Nanobody variants against a tail assembly chaperone

The target is a tail assembly chaperone, possibly a single domain of it: MKEITKKIEYKGNEYKLVFNLNVMEEIQNKYGTVARWGEITDGGKKNEPNIKALRFGITCMINEGIEIDNDEKGTDIPLLTEKQVGRIISELGIEEVAEQMQSAVVDSTKSSEKNS

The starting nanobody, numbered sequentially rather than by an antibody scheme: QVQLVESGGGLVQAGDSLRLSCAASGRTSRLGSMAWFRQAPGKEREFVAAINQLFGTTYYADSVRGRFTISKDNAKNTVNLRMNSLKSEDTAIYYCAARRILSGYDIEKPENYNYWGQGTQVTVSS

This is the structural model for those sequences.
């Protein structure tokens, strides 16, 4: 089976980007809908991309990946703060990390569409 | 890189419907938005519709709102434009275009698009 989980690497650590119902709920709680979050993140018509929205979504996705791994492996690796994620994005490049985030979201949607 | 190929153009009569498709290939994960533009003879290329890749937010020119529908198929990396109630003024070459993620600039401006297809002719006769 192909690996469908996207990930980013930073200072020898590997962070999975997971987009599932838990992440969708966190985004909905903060932005109302995942569609609104996507619009704010991308900037749309005349707005600049919203860096805070981008970082929040990436943080949710990384932390869900950590929680899943902790549950499966019986570990207790701490979650990342938004500021820690901001440093990762700054060092790796905003466009590159955003590309990985978008790929993870799109891949999750493809799986949903097939099962529907 | 990214390549875009349009299909579905043709000659139709006023009131008819037509469906255009744009197939994207290459490093499509870097694309933030895809759009349709059109150009009639002697006129500037004008915005028709766009769709955001992340969650499918759509944008329409006032002249086509309610008649045209843009949609995407993530499994096939295609963007479709369904054109209903076609009018003679819809006659043009229709271009598929794409821009990178986080481009932030006006989605309706053709100069903000990095990738372009070759175009497909749509002719609407009365």
């Amino acid at each position: 089976m192909k690996e469908i989980t996207k990930k980013i690497e930073y200072k020898g650590n590997e962070y999975k980007l997971v987009f599932n119902l838990n992440v969708m709920e966190e985004i909905q709680n903060k932005y109302g809908t995942v569609a609104r979050w996507g619009e704010i993140t991308d900037g749309g018509k005349k707005n600049e991309p919203n860096i805070k929205a981008l970082r929040f979504g990436i943080t949710c996705m990384i932390n869900e990946g950590i929680e899943i791994d902790n549950d499966e492996k019986g570990t207790d690796i701490p979650l990342l703060t938004e500021k820690q994620v901001g440093r990762i994005i700054s060092e790796l490049g905003i466009e590159e990390v955003a590309e990985q985030m978008q790929s993870a979201v799109v891949d999750s949607t493809k799986s949903s569409e097939k099962n529907s | 890189q990214v390549q875009l190929v349009e299909s579905g153009g043709g000659l139709v009569q006023a009131g008819d419907s037509l469906r255009l498709s744009c197939a994207a290939s290459g490093r499509t994960s870097r694309l933030g938005s895809m759009a349709w533009f059109r150009q009639a003879p002697g006129k500037e290329r004008e915005f028709v519709a766009a769709i955001n890749q992340l969650f499918g937010t759509t944008y329409y020119a006032d002249s086509v709102r309610g008649r045209f529908t843009i949609s995407k198929d993530n499994a096939k990396n295609t963007v479709n434009l369904r054109m209903n109630s076609l009018k003679s003024e819809d006659t043009a070459i229709y271009y598929c275009a794409a821009r990178r993620i986080l481009s932030g600039y006006d989605i309706e401006k053709p100069e903000n698009y990095n990738y372009w297809g070759q175009g497909t002719q749509v002719t609407v006769s009365s």

All structures and binding changes here come from a computer model's assessment of each variant, not from measurement.

The first mutant, Leu31→Phe/Leu54→Arg/Leu102→Gln, is expected to be a much weaker binder than the start. These swaps span the binder's CDR1, CDR2 and CDR3. Originally, Leu31 makes a backbone hydrogen bond to target Gln102, Leu54 rests against target Gly38, Gln102 and Val105, and Leu102 covers target Pro49, Ile94 and Ala98. The mutant cannot be placed reliably. Polar groups probably suit these largely nonpolar patches poorly, though no swap is isolated.

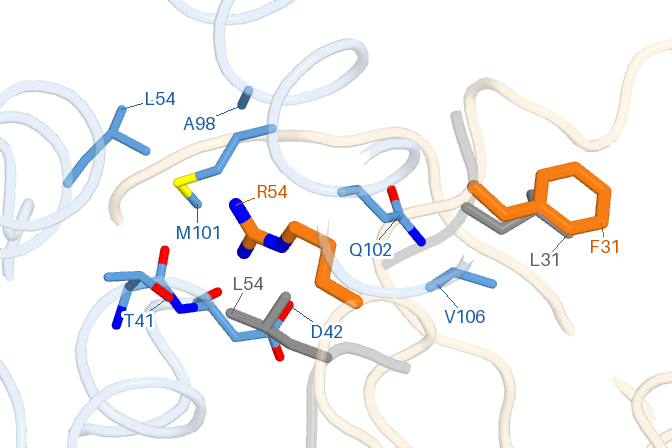
Binder Leu54→Arg and Leu31→Phe near target Met101, Gln102 and Val106, with old side chains gray, new ones orange and target residues blue. These views use one predicted model apiece and draw its polar contacts as dashes; a bond that most other predictions lack is treated as absent in the text.

With Leu31→Phe/Leu54→Gln/Phe55→Tyr, the predicted effect is strongly negative, and the binding mode is again uncertain. In CDR2, Phe55 normally sits among target Phe19, Val34, Ala35, Trp37 and Val105, where a tyrosine hydroxyl could be costly to bury. Both mutants so far also share Phe31 and a polar residue 54, so either could be responsible.

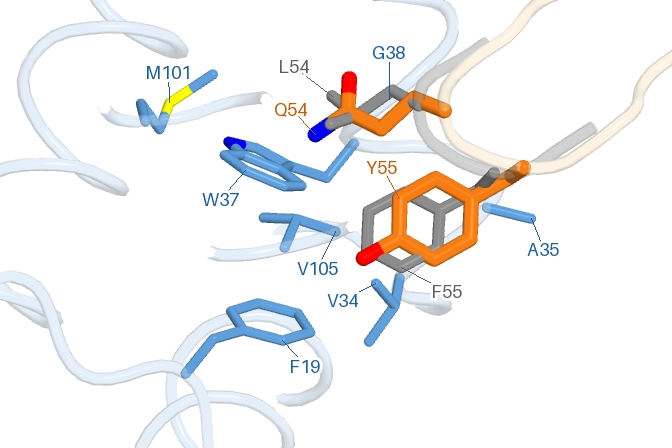
Binder Phe55→Tyr and Leu54→Gln near target Phe19, Val34, Trp37 and Val105.

Gly56→Ser/Ser103→Gln/Asn112→Ser is favored by the calculation and becomes the best design so far. None of these positions, 56 in CDR2 and the others in CDR3, has a lasting target contact beforehand, and afterwards Gln103 only grazes target Pro49. Elsewhere, binder Gln53 and Tyr59 settle against target Gln102 and Glu39, respectively, while Asn52 loses its hydrogen bond to target Asp42. The benefit may be indirect.

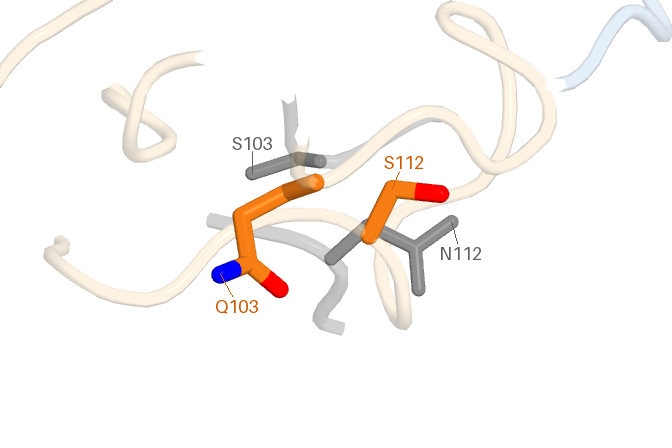
Binder Ser103→Gln and Asn112→Ser, with no target residue close enough to draw.

Tyr59→Gly is predicted to destabilize the complex severely. This CDR2 tyrosine lies against target Glu39 and hydrogen-bonds to it, whereas the glycine mutant has no dependable placement. Losing both ring and hydroxyl probably explains this, perhaps together with a looser backbone.

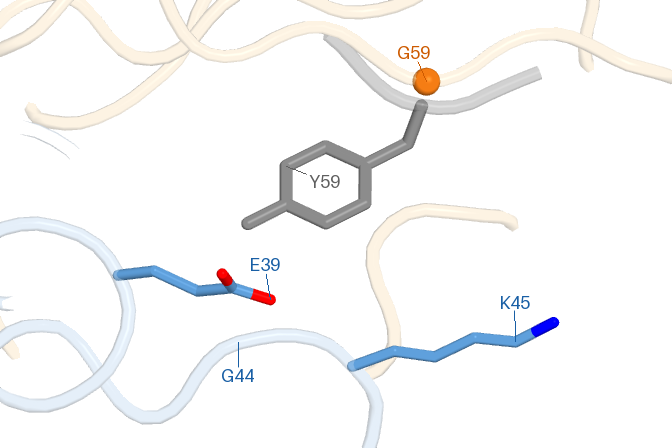
Binder Tyr59→Gly near target Glu39, Gly44 and Lys45.

The modelled interaction gets stronger with Ser33→Ala/Ile101→Leu, and both swaps are carried forward. In CDR1, Ser33 only brushes target Asp42, and alanine makes no lasting contact. In CDR3, Leu101 keeps isoleucine's contacts with target Ala98 and Gln102 and also reaches Asp42. Leucine's shape may fit better, but the pair shares the credit.

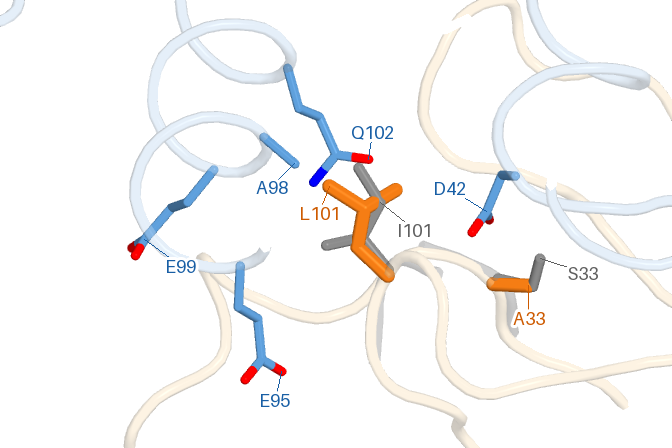
Binder Ile101→Leu and Ser33→Ala near target Asp42, Ala98 and Gln102.

Leu31→Thr/Gln53→Ser/Phe55→Trp is strongly disfavored relative to the best design so far. Thr31 retains the backbone bond to target Gln102. In CDR2, Ser53 trades packing against target Gln102 and Val106 for a hydrogen bond to Gln102. Trp55 reaches target Thr109 but loses Trp37 and Gly38, suggesting that the larger ring sits less well.

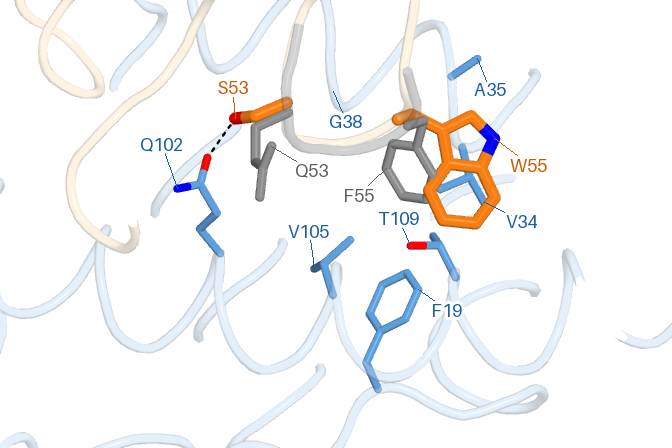
Binder Phe55→Trp and Gln53→Ser near target Phe19, Val34, Gln102 and Thr109.

For Arg30→Tyr, the predicted effect is negative. This CDR1 arginine forms salt bridges with target Glu95, Glu96 and Glu99, while tyrosine only leans on Glu99. The acidic patch appears to prefer a positive charge at this stage.

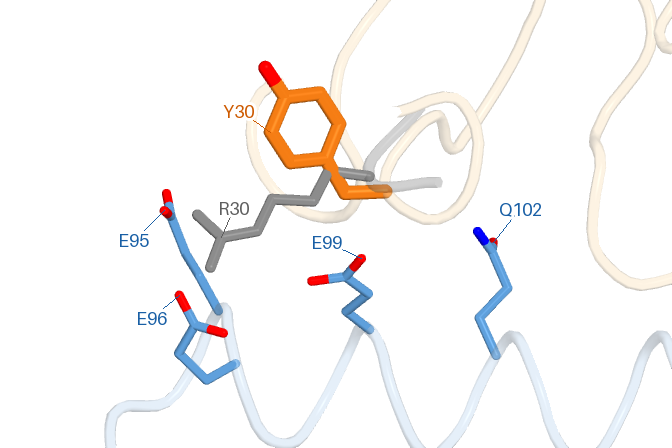
Binder Arg30→Tyr near target Glu95, Glu96 and Glu99.

Phe55→Ile/Asp106→Gly is expected to be a weaker binder. Of the phenylalanine's target partners, Ile55 keeps only Val34 and Ala35. In CDR3, Asp106 lies along target Lys45 and Lys46 and hydrogen-bonds to the Lys46 backbone, whereas glycine scarcely reaches that loop. Binder Leu54 gains packing, apparently too little to compensate.

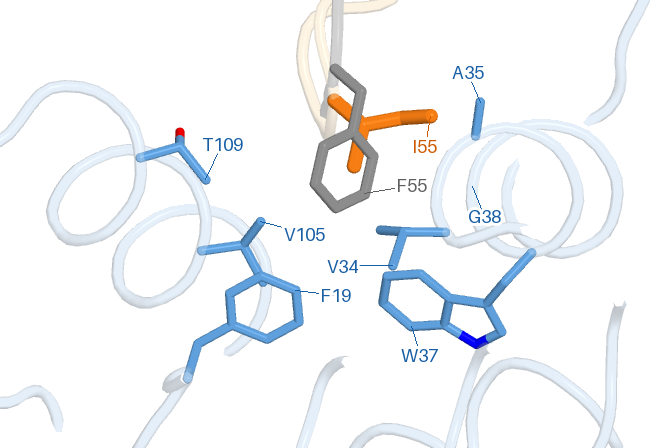
Binder Phe55→Ile near target Phe19, Val34, Ala35 and Trp37.

The calculation also disfavors Ser29→Gly/Asp106→Asn. In CDR1, Gly29 keeps the backbone bond to target Gln102 but gives up serine's hydrogen bond and packing with Glu99. Asn106 only skims target Gly44 and Lys45. It resembles aspartate in size, so the missing negative charge may matter beside these lysines.

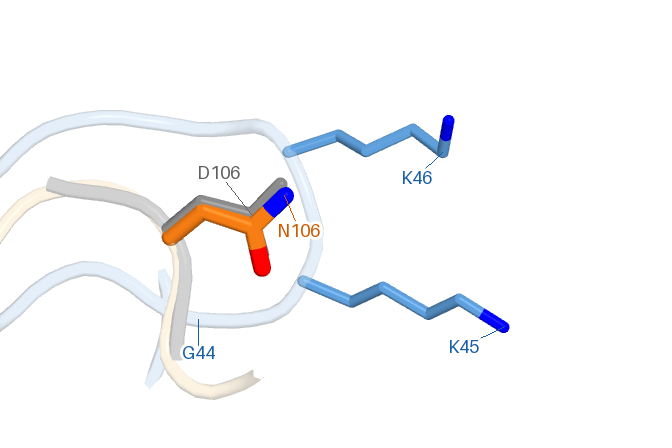
Binder Asp106→Asn near target Gly44, Lys45 and Lys46.

With Arg30→Gly/Leu101→Val, the modelled interaction gets much weaker. Gly30 has no salt bridges, and neighboring Ser29 loses its hold on target Glu99 and Gln102, perhaps because the loop becomes more flexible. The shorter Val101 meets target Ala98, Glu99 and Gln102 but no longer Asp42.

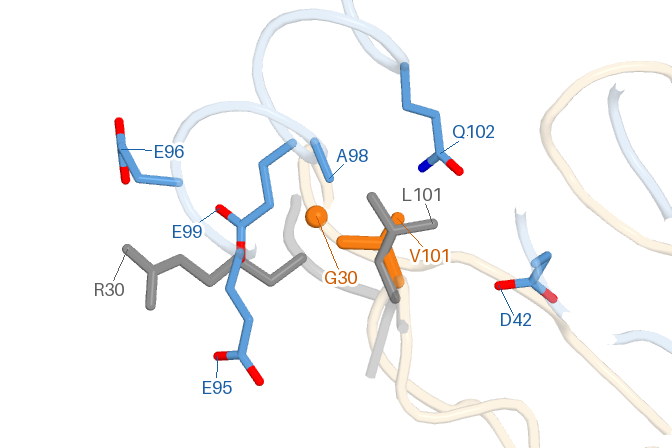
Binder Leu101→Val and Arg30→Gly near target Asp42, Ala98 and Glu99.

Arg27→Met/Tyr59→Arg/Asp106→Asn is predicted to destabilize the complex greatly. None of the new residues holds a lasting target contact. Arg27, in CDR1, was only marginally near target Glu96 and Glu99, so the losses at Tyr59 and Asp106 are likelier causes. Despite its complementary charge, Arg59 does not take over the contact with target Glu39.

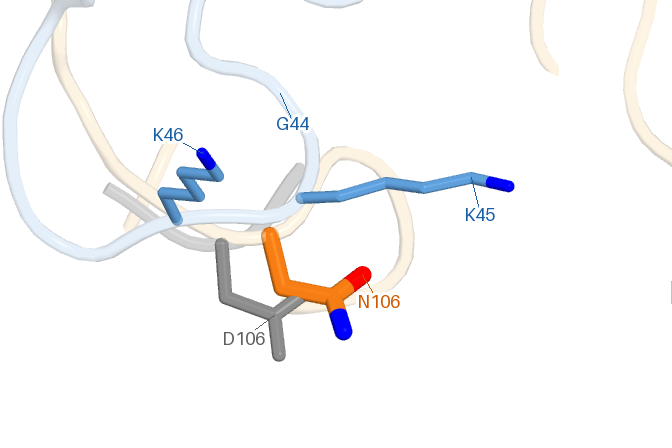
Binder Asp106→Asn near target Gly44, Lys45 and Lys46.

The predicted effect of Arg30→Ser/Ile107→Leu is negative. Ser30 gives up the salt bridges and only grazes target Glu99. In CDR3, Leu107 stays against target Gly44, adds Lys45, and moves its backbone hydrogen bond from the former to the latter. The lost charge is a plausible cause, though this shift could contribute.

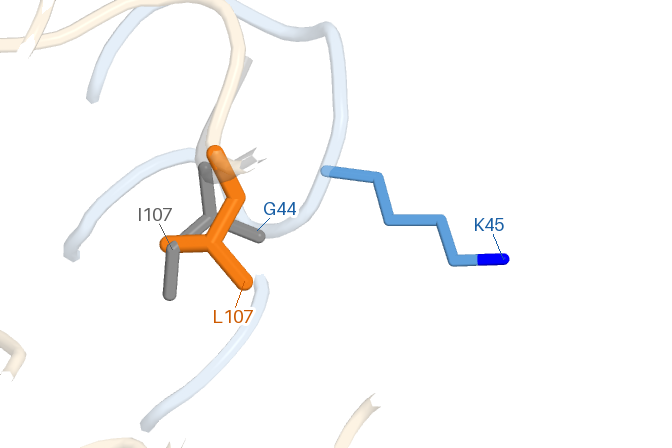
Binder Ile107→Leu near target Gly44 and Lys45.

Asn52→Arg is expected to be a much stronger binder and becomes the best design so far. The CDR2 asparagine hardly reaches target Glu39. Arginine lies along Glu39, forms a salt bridge with Asp42 and hydrogen-bonds to the Gly43 backbone. Binder Arg99 also gains a salt bridge to target Asp42, and Gln103 a hydrogen bond to target Glu95. A long, positive side chain seems well matched to this acidic helix end.

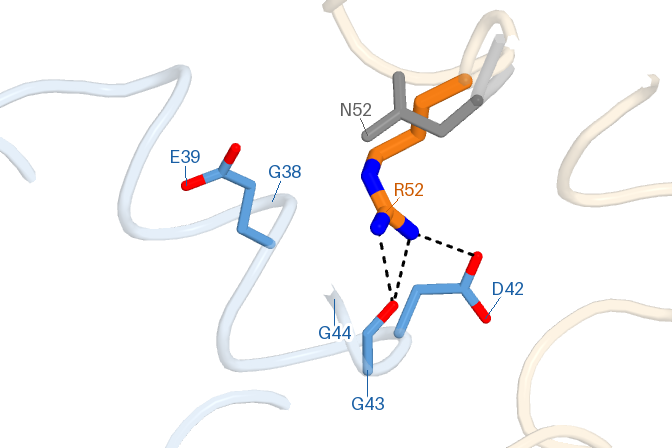
Binder Asn52→Arg near target Glu39, Asp42 and Gly43.

Arg30→Ser/Arg99→Lys leaves the modelled interaction essentially unchanged, and is not carried forward. In CDR3, Lys99 preserves the salt bridge and backbone hydrogen bond with target Asp42, losing only the bond to Gly43. Ser30 drops the salt bridge to target Glu95 and most contact with Glu99. Arg30 may matter less once Arg52 is present, or the swaps may offset each other.

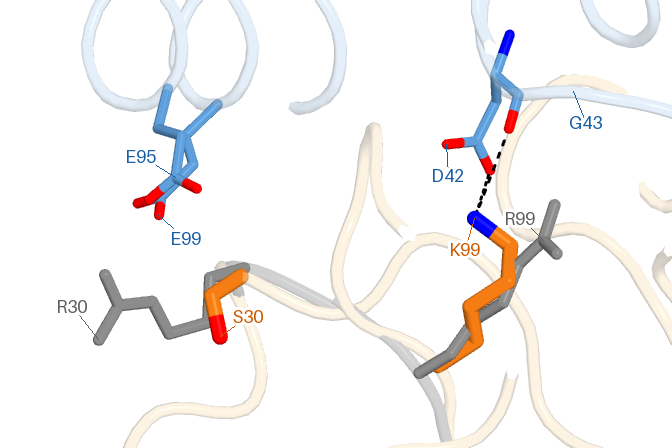
Binder Arg99→Lys and Arg30→Ser near target Asp42, Gly43, Glu95 and Glu99.

The CDR3 mutant Leu101→Phe/Tyr105→Gln/Asp106→Ile is disfavored by the calculation. Phe101 adds contacts with target Thr41 and Met101, and residue 105 moves from target Glu48 to Arg36 and Glu39. Ile106 lets go of the target lysines, and binder Arg52 loses its bond to target Gly43. The extra packing apparently cannot offset these losses.

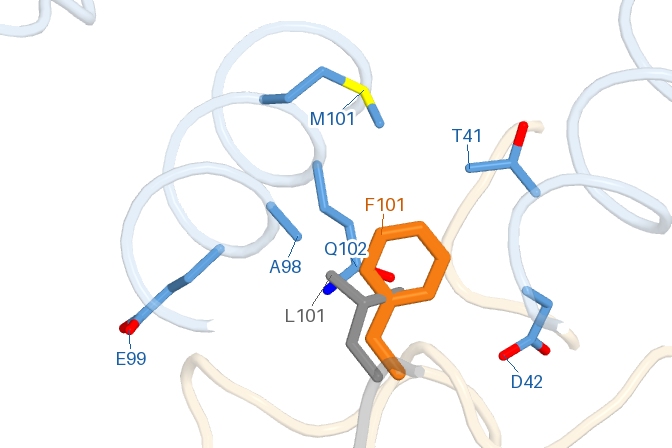
Binder Leu101→Phe near target Thr41, Asp42, Ala98 and Met101.

The modelled interaction gets far weaker with Leu102→Ile/Gln103→Tyr. Leu102 had nestled among target Thr41, Pro49, Ile94 and Ala98, with a backbone bond to Asp42. Isoleucine leaves this site, Tyr103 takes over much of it, and the binder shifts, breaking the bonds from Ser29 and Arg30 to target glutamates. Either isoleucine's branching near the backbone or competition from the ring could drive this.

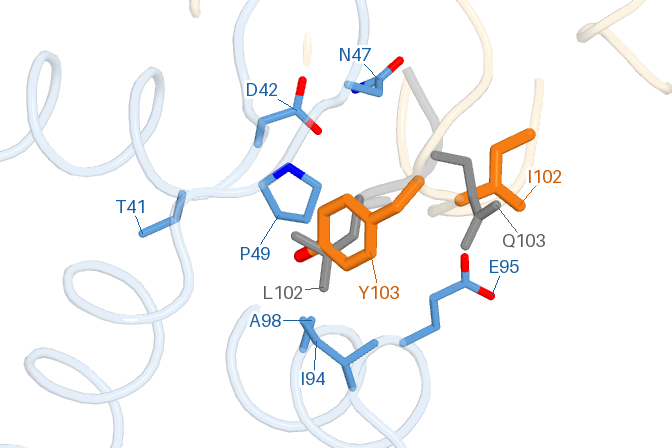
Binder Gln103→Tyr and Leu102→Ile near target Pro49, Ile94, Glu95 and Ala98.

Leu102→Thr/Gln103→Leu is predicted to destabilize the complex markedly. Thr102 keeps the backbone bond to target Asp42 but loses the packing, while Leu103 cannot make glutamine's hydrogen bond to target Glu95. Threonine is probably too short and polar to fill the site.

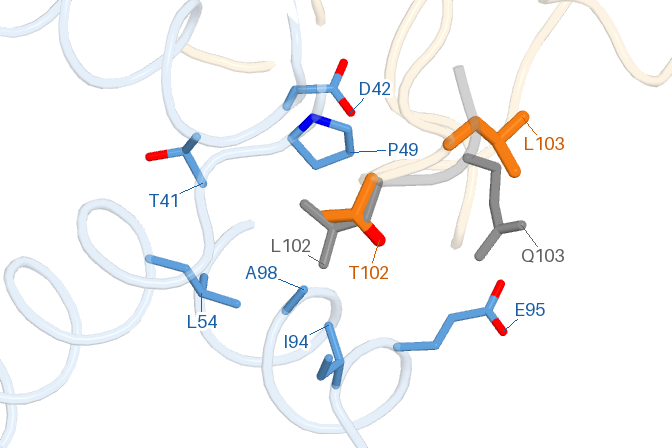
Binder Leu102→Thr and Gln103→Leu near target Asp42, Pro49, Ile94 and Glu95.

The best design overall carries Ser33→Ala/Asn52→Arg/Gly56→Ser/Ile101→Leu/Ser103→Gln/Asn112→Ser. Its interface is modelled with confidence, and it is expected to be a much stronger binder than the start: QVQLVESGGGLVQAGDSLRLSCAASGRTSRLGAMAWFRQAPGKEREFVAAIRQLFSTTYYADSVRGRFTISKDNAKNTVNLRMNSLKSEDTAIYYCAARRLLQGYDIEKPESYNYWGQGTQVTVSS

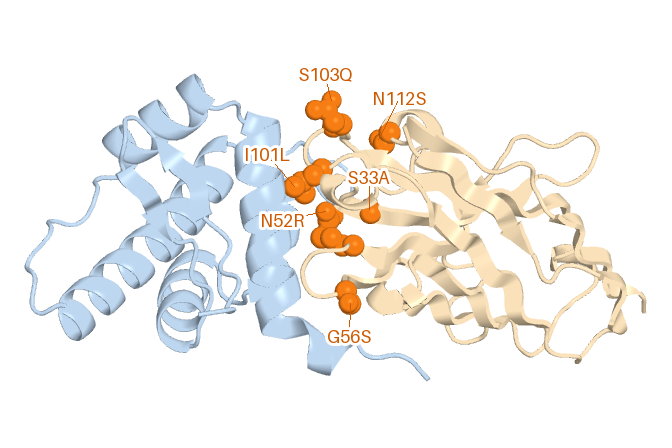
The final complex, with the target pale blue, the binder pale orange and side chains that differ from the start as orange spheres.

The predictions favor a binder that combines snug hydrophobic packing with complementary charges. The clearest single-swap evidence supports a long, positive Arg52 at target Asp42 and Gly43, and the ring and hydroxyl of Tyr59 at target Glu39. Binder position 99 also meets target Asp42, and appears to accept arginine or lysine. Binder Arg30 and Arg100 pair with target Glu95, although Arg30 may be dispensable once Arg52 is present.

For packing, the calculations favor binder Phe55 at target Phe19, Val34 and Trp37, Leu54 at target Met101 and Val105, Leu101 at target Ala98, and Leu102 at target Pro49 and Ile94. Around these, they favor polar Ser29 and Gln103 beside the target's glutamates, and acidic Asp106 and Glu108 beside target Lys45. These preferences are less certain, since they rest on combined swaps or on contacts alone. Mutants that put polar groups at binder positions 54 or 102, reshape Phe55 or Leu102, or replace Tyr59 or Asp106 are all predicted to bind more weakly, making those the changes to avoid.